# Fitting a minibinder to a Deinococcus DUF3293 protein

The binder covers a surface of the Deinococcus DUF3293 domain-containing protein where an N-terminal helix lies beside a β-strand with a free backbone edge. Hydrophobic side chains fill the space between them, and charged residues line the rim.

Target sequence: MEKTLIQAYLNSPYTYNSTRLHLGESRSELSVVFPERWAMVTAFNPESRQLTPEENQERHAALEVAVRQLGHPVDHYVAGEGEWEEPGCFIRGISLAEAVQLGRDFQQNAVLFGVGSRVALVWVDPVIAVRMWWTQHLV

Starting minibinder, 87 residues: EEEEEERRERIVDLILLAFRLWKSLGEKVRSESSDDEVEIELWIVLPDDDDDNAALVVLRITLPRGGGRRVVTATYRGGKIYLVAIV

In silico complex, binder last:
Amino acid sequence: MEKTLIQAYLNSPYTYNSTRLHLGESRSELSVVFPERWAMVTAFNPESRQLTPEENQERHAALEVAVRQLGHPVDHYVAGEGEWEEPGCFIRGISLAEAVQLGRDFQQNAVLFGVGSRVALVWVDPVIAVRMWWTQHLV
Amino acid sequence: EEEEEERRERIVDLILLAFRLWKSLGEKVRSESSDDEVEIELWIVLPDDDDDNAALVVLRITLPRGGGRRVVTATYRGGKIYLVAIV
């Protein structure tokens, strides 16, 4: 695992419910409420390899189907900003094991898993996690 | 400001260490056993009030066929790991 890639994951912005969020090292007040259990999973750019917009949209549609087949309602988030945005599924009520398996099924390096504002960045193979917090200030 | 940059770099270094530890544990397990169904999760838990360079490292080991789960807890401080508990 390259240091630069880890830094990219840790420093990425996330947009959910019109709120921009970042991973932080301590608890912070938020203007948005997060559910008791949730995950953020993308199907874009498997193995961090850039795909065409058409290929990524096909993968995103497949992810939505997979989430619904697990019996979870589907919502949305966007990682990144500007020309480098990656949409994904915000999934309420999902277990960590389910989120990790979705990430694996869609060849992702990592997913986010959370309990309220307590956010873990979770690599899916191997399963290595760091437990952080959502914050709305730029880090 | 410099303290925030140092904290972020420490987290990056901890994650890199976690990948190295996982690789080492996997090699050791395979050399002593052929059980591919053992799953290892490694968690880095940062303290809420930041007790200087300290982090909690938790391994969760899931044995095959419902054999249960074992938890090894350690602290990471000053570049070293100190075992706290095995459950």
């Amino acid at each position: 695992m390259e240091k630069t890639l880890i830094q990219a994951y840790l420093n990425s912005p996330y947009t959910y419910n019109s709120t921009r969020l970042h991973l932080g090292e301590s608890r912070s007040e938020l203007s948005v409420v997060f559910p008791e259990r949730w995950a953020m999973v993308t199907a874009f750019n498997p193995e961090s390899r850039q795909l065409t917009p058409e290929e990524n949209q096909e993968r995103h549609a497949a992810l939505e189907v997979a989430v619904r087949q697990l019996g979870h309602p589907v919502d949305h988030y966007v990682a990144g900003e500007g020309e480098w945005e990656e949409p994904g599924c915000f999934i309420r009520g999902i277990s960590l094991a389910e989120a990790v398996q979705l990430g694996r099924d869609f060849q992702q390096n990592a997913v986010l898993f959370g309990v309220g504002s307590r956010v873990a960045l979770v690599w899916v193979d191997p399963v290595i996690a760091v437990r952080m917090w959502w914050t709305q200030h730029l880090v | 400001e410099e303290e925030e940059e140092e904290r972020r770099e420490r987290i990056v270094d901890l994650i890199l260490l976690a990948f190295r530890l996982w690789k080492s544990l996997g090699e050791k397990v395979r050399s002593e056993s052929s059980d591919d169904e053992v799953e290892i999760e490694l968690w880095i838990v940062l303290p809420d009030d930041d007790d200087d360079n300290a982090a909690l490292v938790v391994l969760r080991i899931t044995l095959p066929r419902g054999g249960g789960r074992r938890v090894v807890t350690a602290t990471y401080r000053g570049g070293k790991i100190y075992l706290v508990a095995i459950v």

The binder's first helix lays I11, V12, I15, L16 and F19 across a patch that includes target I6, L10 and W123. Binder R8 forms a salt bridge with target E25, while binder E9 and D13 pair with target K3. In the binder's first strand, L42 and I44 form backbone hydrogen bonds along target V127, A129 and R131.

All structures and all effects of swaps are computed predictions, not measurements. Each step starts from the best design so far, called the reference, and is compared with it. Residues belong to the binder unless marked as the target's.

## Step 1: I15→V, A18→L and F19→A

The variant with I15→V, A18→L and F19→A is predicted to bind far more weakly than the starting design. In the reference helix, I15 rests on target I6, L10 and W123, A18 on target I128, and F19 on target M1, W123, P126 and I128. The variant cannot be placed reliably. Shrinking positions 15 and 19 may hollow out the interface while leucine crowds position 18, but these effects cannot be separated.

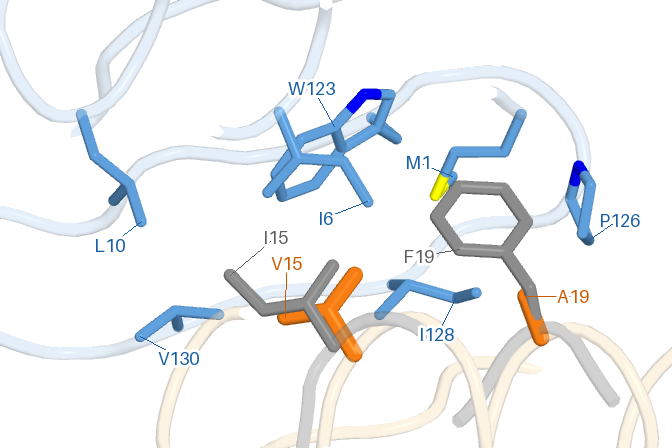
I15→V and F19→A, with old side chains gray, new ones orange, and target residues including I6, L10 and W123 blue. Dashes in these pictures mark polar contacts in a single prediction; the text follows the consensus of the predictions, so the two can differ.

## Step 2: R8→K, F19→Y and I44→M

When R8→K, F19→Y and I44→M are introduced, the modelled complex is weaker. Lysine trades arginine's bonds to target E25 and the backbone of target L10 and L23 for a hydrogen bond to target N11. Tyrosine loses target W123 and I128, and the backbone partners of position 44 shift from target A129 and R131 to V127 and A129. Any of these changes could contribute.

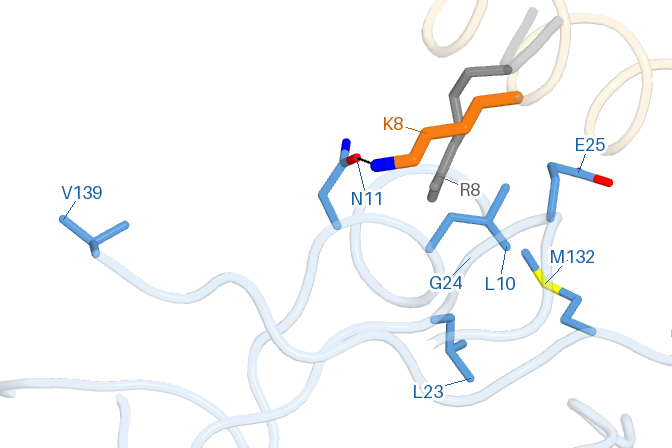
R8→K beside target L10, N11, L23 and E25.

## Step 3: L42→I

Predicted binding strength for L42→I is higher than for the reference. Both residues pair with the backbone of target V127 and A129, so the contacts do not explain the gain. Isoleucine branches at its β-carbon and generally favors strands, which may steady this edge for pairing. This variant becomes the reference.

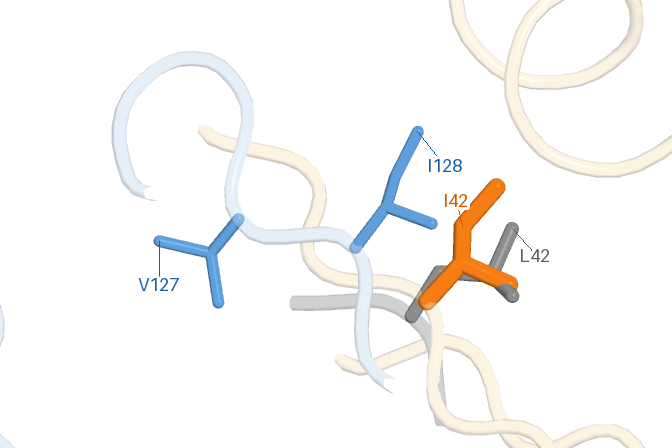
L42→I beside target V127 and I128.

## Step 4: I15→F, W43→Y and D49→R

The variant with I15→F, W43→Y and D49→R has computed binding on par with the reference. Phenylalanine gains target M1, L121 and I128 but leaves L10 and W123. On the strand, tyrosine exchanges target A120 for V127, while loop position 49 has no lasting contact either way. Gains and losses may cancel, and the swaps are not kept.

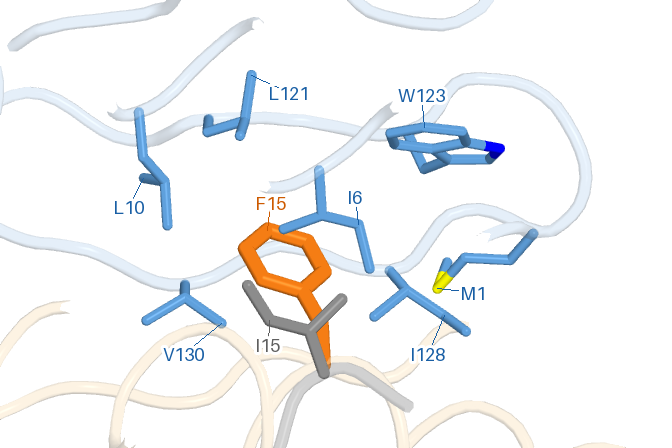
I15→F among target M1, I6, L10, L121 and W123.

## Step 5: E41→S

When E41→S is introduced, the predicted complex is weaker. Serine touches target V127 just as glutamate does, so no lost partner accounts for the result. Glutamate's negative charge or longer side chain may suit this strand position better.

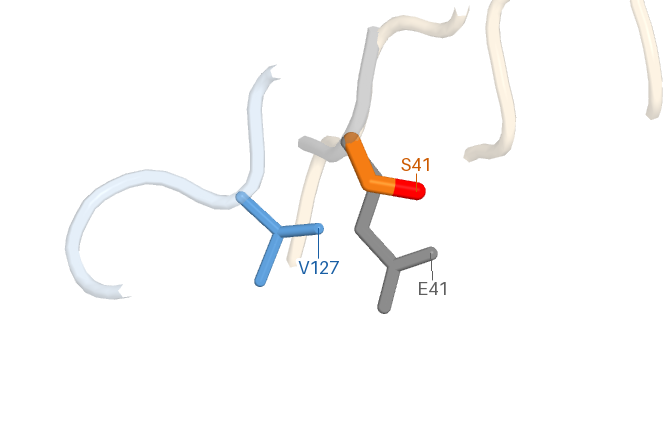
E41→S beside target V127.

## Step 6: R8→K, I40→L and E41→K

Expected binding strength with R8→K, I40→L and E41→K is far lower than for the reference. K8 keeps the hydrogen bond to target N11 but loses target E25 and the backbone of L10 and L23, plausibly because an amine cannot span partners as arginine's broad guanidinium group does. Positions 40 and 41 stay beside target V127, although the charge reversal at 41 may add to the cost.

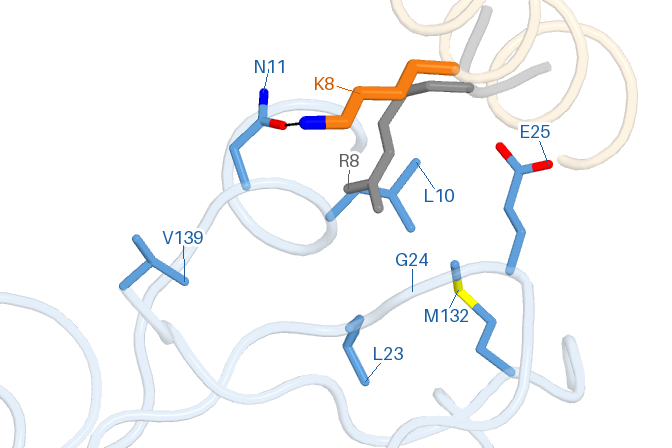
R8→K near target L10, N11, L23 and E25.

## Step 7: E4→K, R7→D and E41→Y

The variant carrying E4→K, R7→D and E41→Y is predicted to bind far more weakly than the reference. The first swap removes a negative charge near target E25, but the second puts one back where arginine had grazed that residue. Y41 still rests on target V127. Repulsion from D7 and the loss of E41 are both plausible causes.

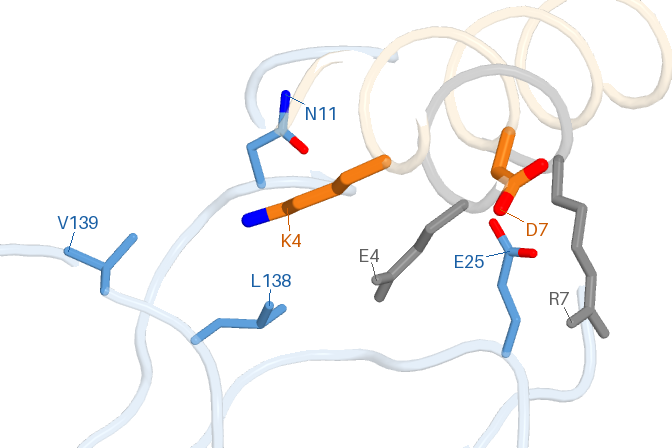
E4→K and R7→D near target N11, E25 and V139.

## Step 8: A18→K, E41→R and V45→M

With A18→K, E41→R and V45→M introduced, the modelled complex is far weaker. In the reference, A18 meets target I128, E41 meets target V127, and V45 brushes target R118 and R131. No dependable arrangement emerges for the variant, so its contacts are unknown. Long, positive side chains may fit poorly against target V127 and I128.

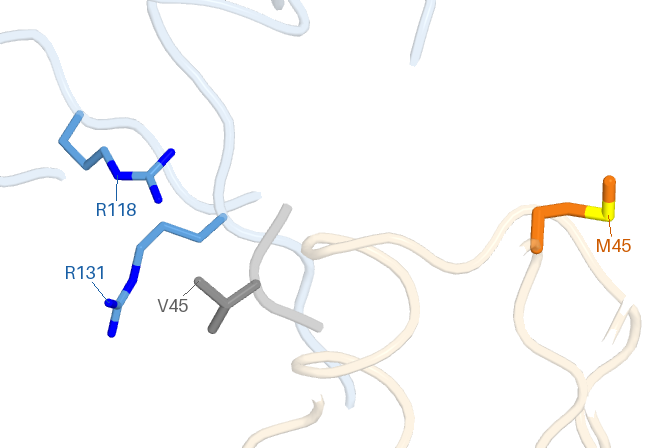
V45→M near target R118 and R131, with the variant laid onto the reference's pose.

## Step 9: W22→H

Computed binding strength for W22→H seems level with the reference. Tryptophan lies against target P126, and histidine keeps that contact while adding target I128. This helix position apparently does not need the larger ring. The reference is unchanged.

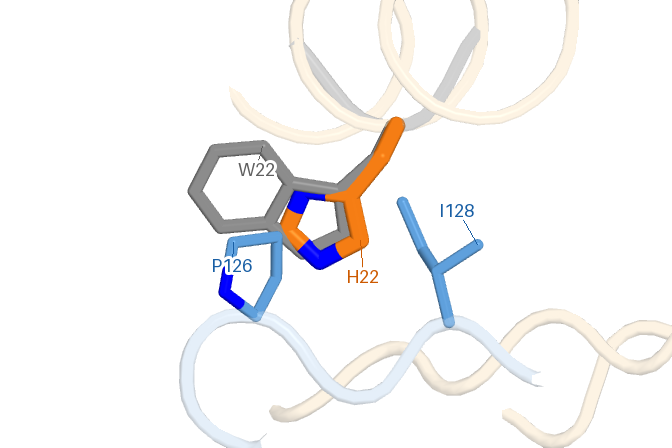
W22→H beside target P126 and I128.

## Step 10: V12→T, W22→H and E41→T

For the V12→T, W22→H and E41→T variant, predicted binding is weaker than that of the reference. Each position keeps its target partners: K3, I6 and Q7 for 12, P126 for 22, and V127 for 41. Since histidine alone is neutral, the likelier costs are a hydroxyl beside hydrophobic target I6 and the removal of E41.

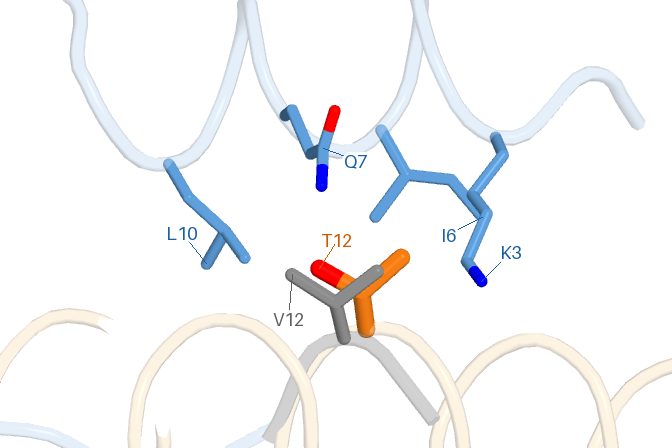
V12→T against target K3, I6, Q7 and L10.

## Step 11: F19→Y, I44→Y and D49→Y

When F19→Y, I44→Y and D49→Y are introduced, the computed complex is far weaker. In the reference, F19 nestles among target M1, W123, P126 and I128, I44 lies on target V130, and D49 has no stable partner. The variant's placement is uncertain. A hydroxyl at 19 or a bulky ring at 44 could disrupt the hydrophobic fit.

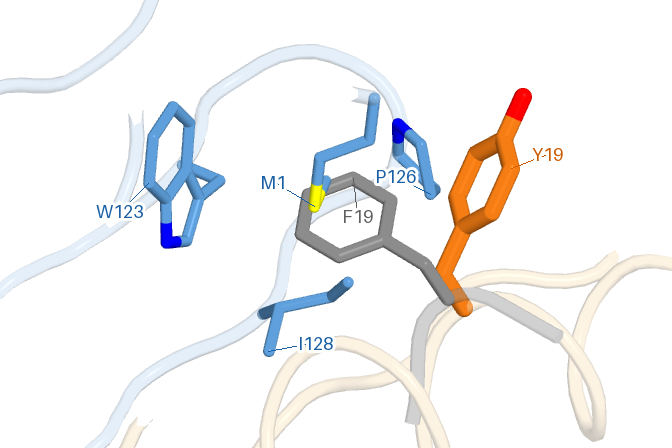
F19→Y with target M1, W123, P126 and I128.

## Step 12: A18→Q

Predicted binding strength for A18→Q is lower than for the reference. Glutamine still touches target I128, but nearby binder L16 loses contact with target K3. The larger, polar side chain may nudge the helix out of a close fit that alanine permits.

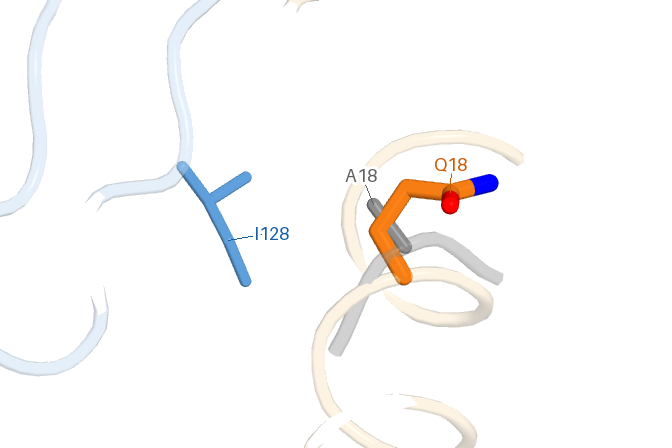
A18→Q against target I128.

## Step 13: L46→M

The L46→M variant is expected to bind about as well as the reference. In the loop after the first strand, leucine's packing against target E25 and M132 gives way to hydrogen bonds from methionine's backbone to target R118 and R131. The exchange appears even, and leucine stays.

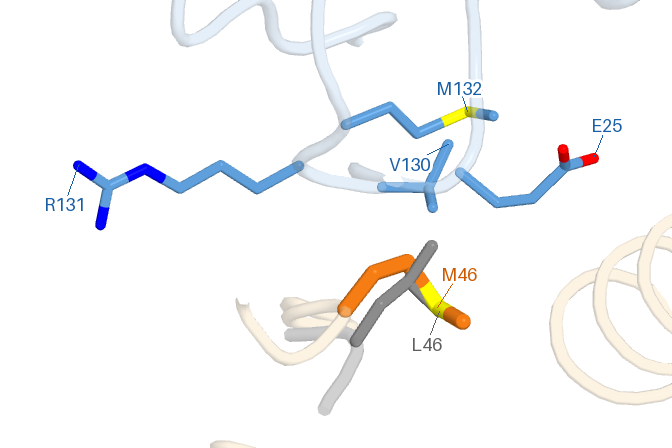
L46→M near target E25, R131 and M132.

## Step 14: R8→Y, I40→L and L46→Y

Once R8→Y, I40→L and L46→Y are introduced, the modelled complex is far weaker. Y8 touches target N11 and bonds to the backbone of target L23, but loses the hydrogen bond to target L10 and the salt bridge with target E25. Y46 trades packing for backbone bonds, as methionine does, and position 40 still only skims target V127. Losing arginine is a plausible cause, though it is not isolated.

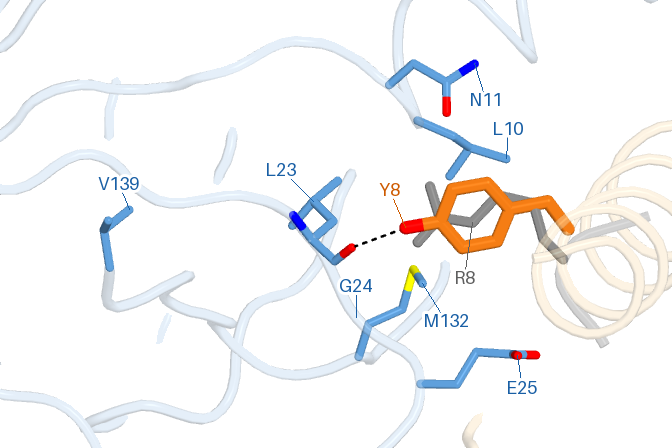
R8→Y beside target L10, N11, L23 and E25.

## Step 15: I11→L, W22→H and V72→I

Computed binding strength with I11→L, W22→H and V72→I is higher than for the reference. L11 retains target L10 and E25 and also reaches target V130 and M132. H22 adds target I128, while position 72, in the third strand, has no steady contact before or after. Histidine alone is neutral, so broader packing by L11 is a reasonable explanation, but the credit belongs to the set. All three swaps enter the reference.

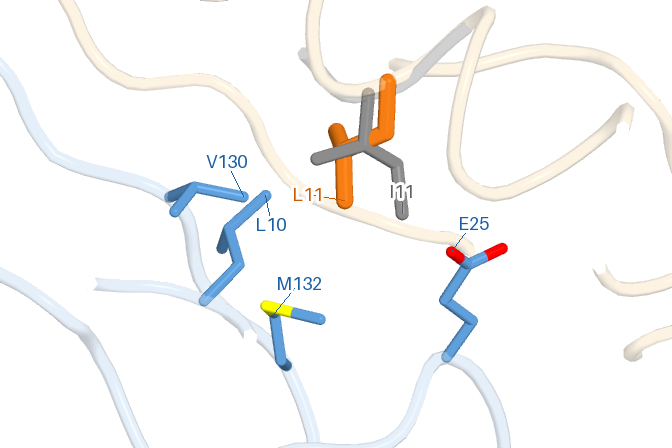
I11→L among target L10, E25, V130 and M132.

## Step 16: L46→M

On this background, the L46→M variant has predicted binding on par with the reference. Leucine now makes the backbone bonds to target R118 and R131 itself. Methionine preserves them and the contact with target M132, while shifting its other packing from target E25 to R131. The side chains seem interchangeable, and leucine is retained.

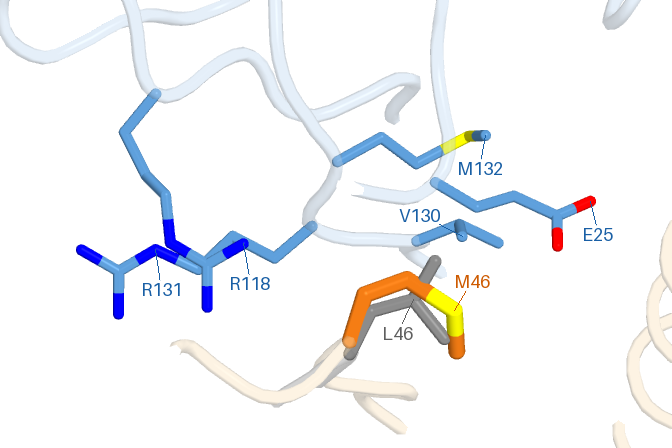
L46→M near target E25, R118, R131 and M132.

## Step 17: T62→V

When T62→V is introduced, the predicted complex is weaker. Neither residue at this second-strand position stays in touch with the target, so direct contacts offer no explanation. An indirect effect through the binder's own sheet is possible.

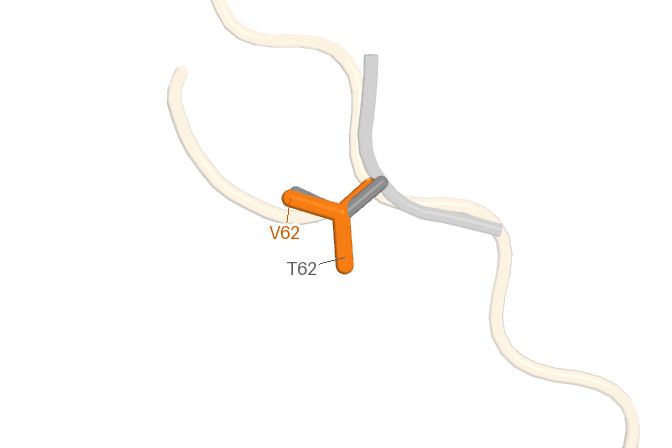
T62→V, with no target residue close enough to be drawn.

## Step 18: I40→Q

Modelled binding strength for I40→Q is lower than for the reference. Both side chains merely graze target V127, which leaves the loss unexplained. Isoleucine may help hold the first strand in shape.

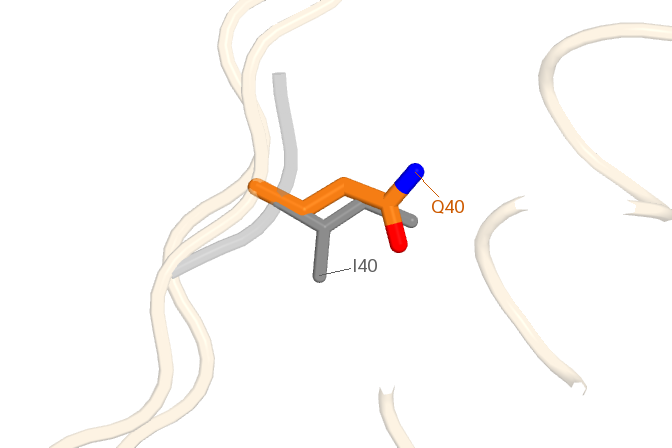
I40→Q, with no target residue near enough to be shown.

## Step 19: L16→A, E41→S and L46→M

The variant with L16→A, E41→S and L46→M is predicted to bind more weakly than the reference. Alanine touches target K3 in place of I6, serine remains on target V127, and methionine adds packing against target R131. E41→S alone is unfavorable earlier and L46→M neutral, so serine may suffice to explain the loss, leaving the cost of A16 unknown.

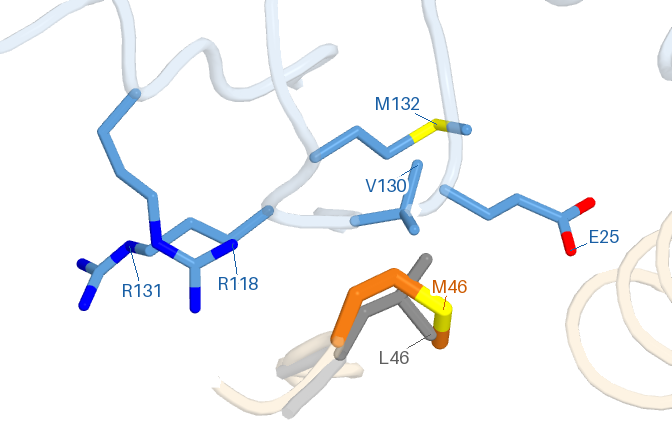
L46→M beside target E25, R118, R131 and M132.

## The final design

The best design overall comes from step 15 and carries I11→L, W22→H, L42→I and V72→I. It is predicted to bind far better than the start, and its interface is modelled with confidence.

Final sequence: EEEEEERRERLVDLILLAFRLHKSLGEKVRSESSDDEVEIEIWIVLPDDDDDNAALVVLRITLPRGGGRRVITATYRGGKIYLVAIV

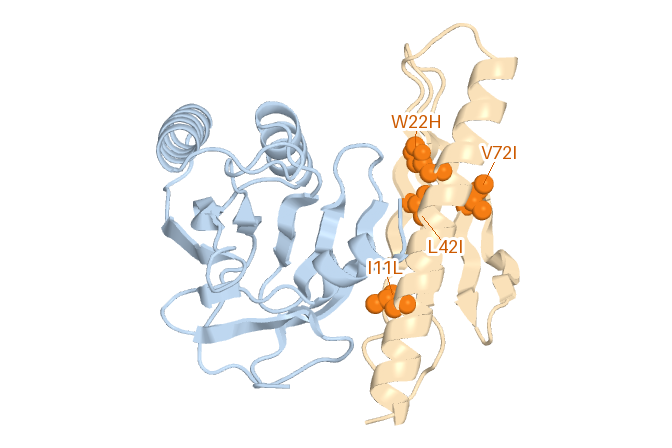
The whole final complex, with the target pale blue, the binder pale orange, and side chains that differ from the start as orange spheres.

## What this target wants from a binder

The predictions favor a helix with a hydrophobic face: leucine at 11 reaching target V130 and M132, nonpolar side chains at 12, 15 and 16, small alanine at 18, and phenylalanine at 19 against target W123. At the rim, they favor arginine at 8 to link target E25 with nearby backbone, while acidic residues at 9 and 13 face target K3. Position 22 accepts histidine or tryptophan.

They also favor a strand paired along target V127 to R131, with isoleucine at 40, 42 and 44, glutamate at 41 and an aromatic ring at 43, followed by leucine or methionine at 46.

Single swaps argue against glutamine at 18 or 40, serine at 41, and valine at 62, even though 62 lies outside the interface. With less certainty, because the swaps come in groups, the predictions also discourage replacing R8 or F19, enlarging I44, or placing an acid at 7 beside target E25.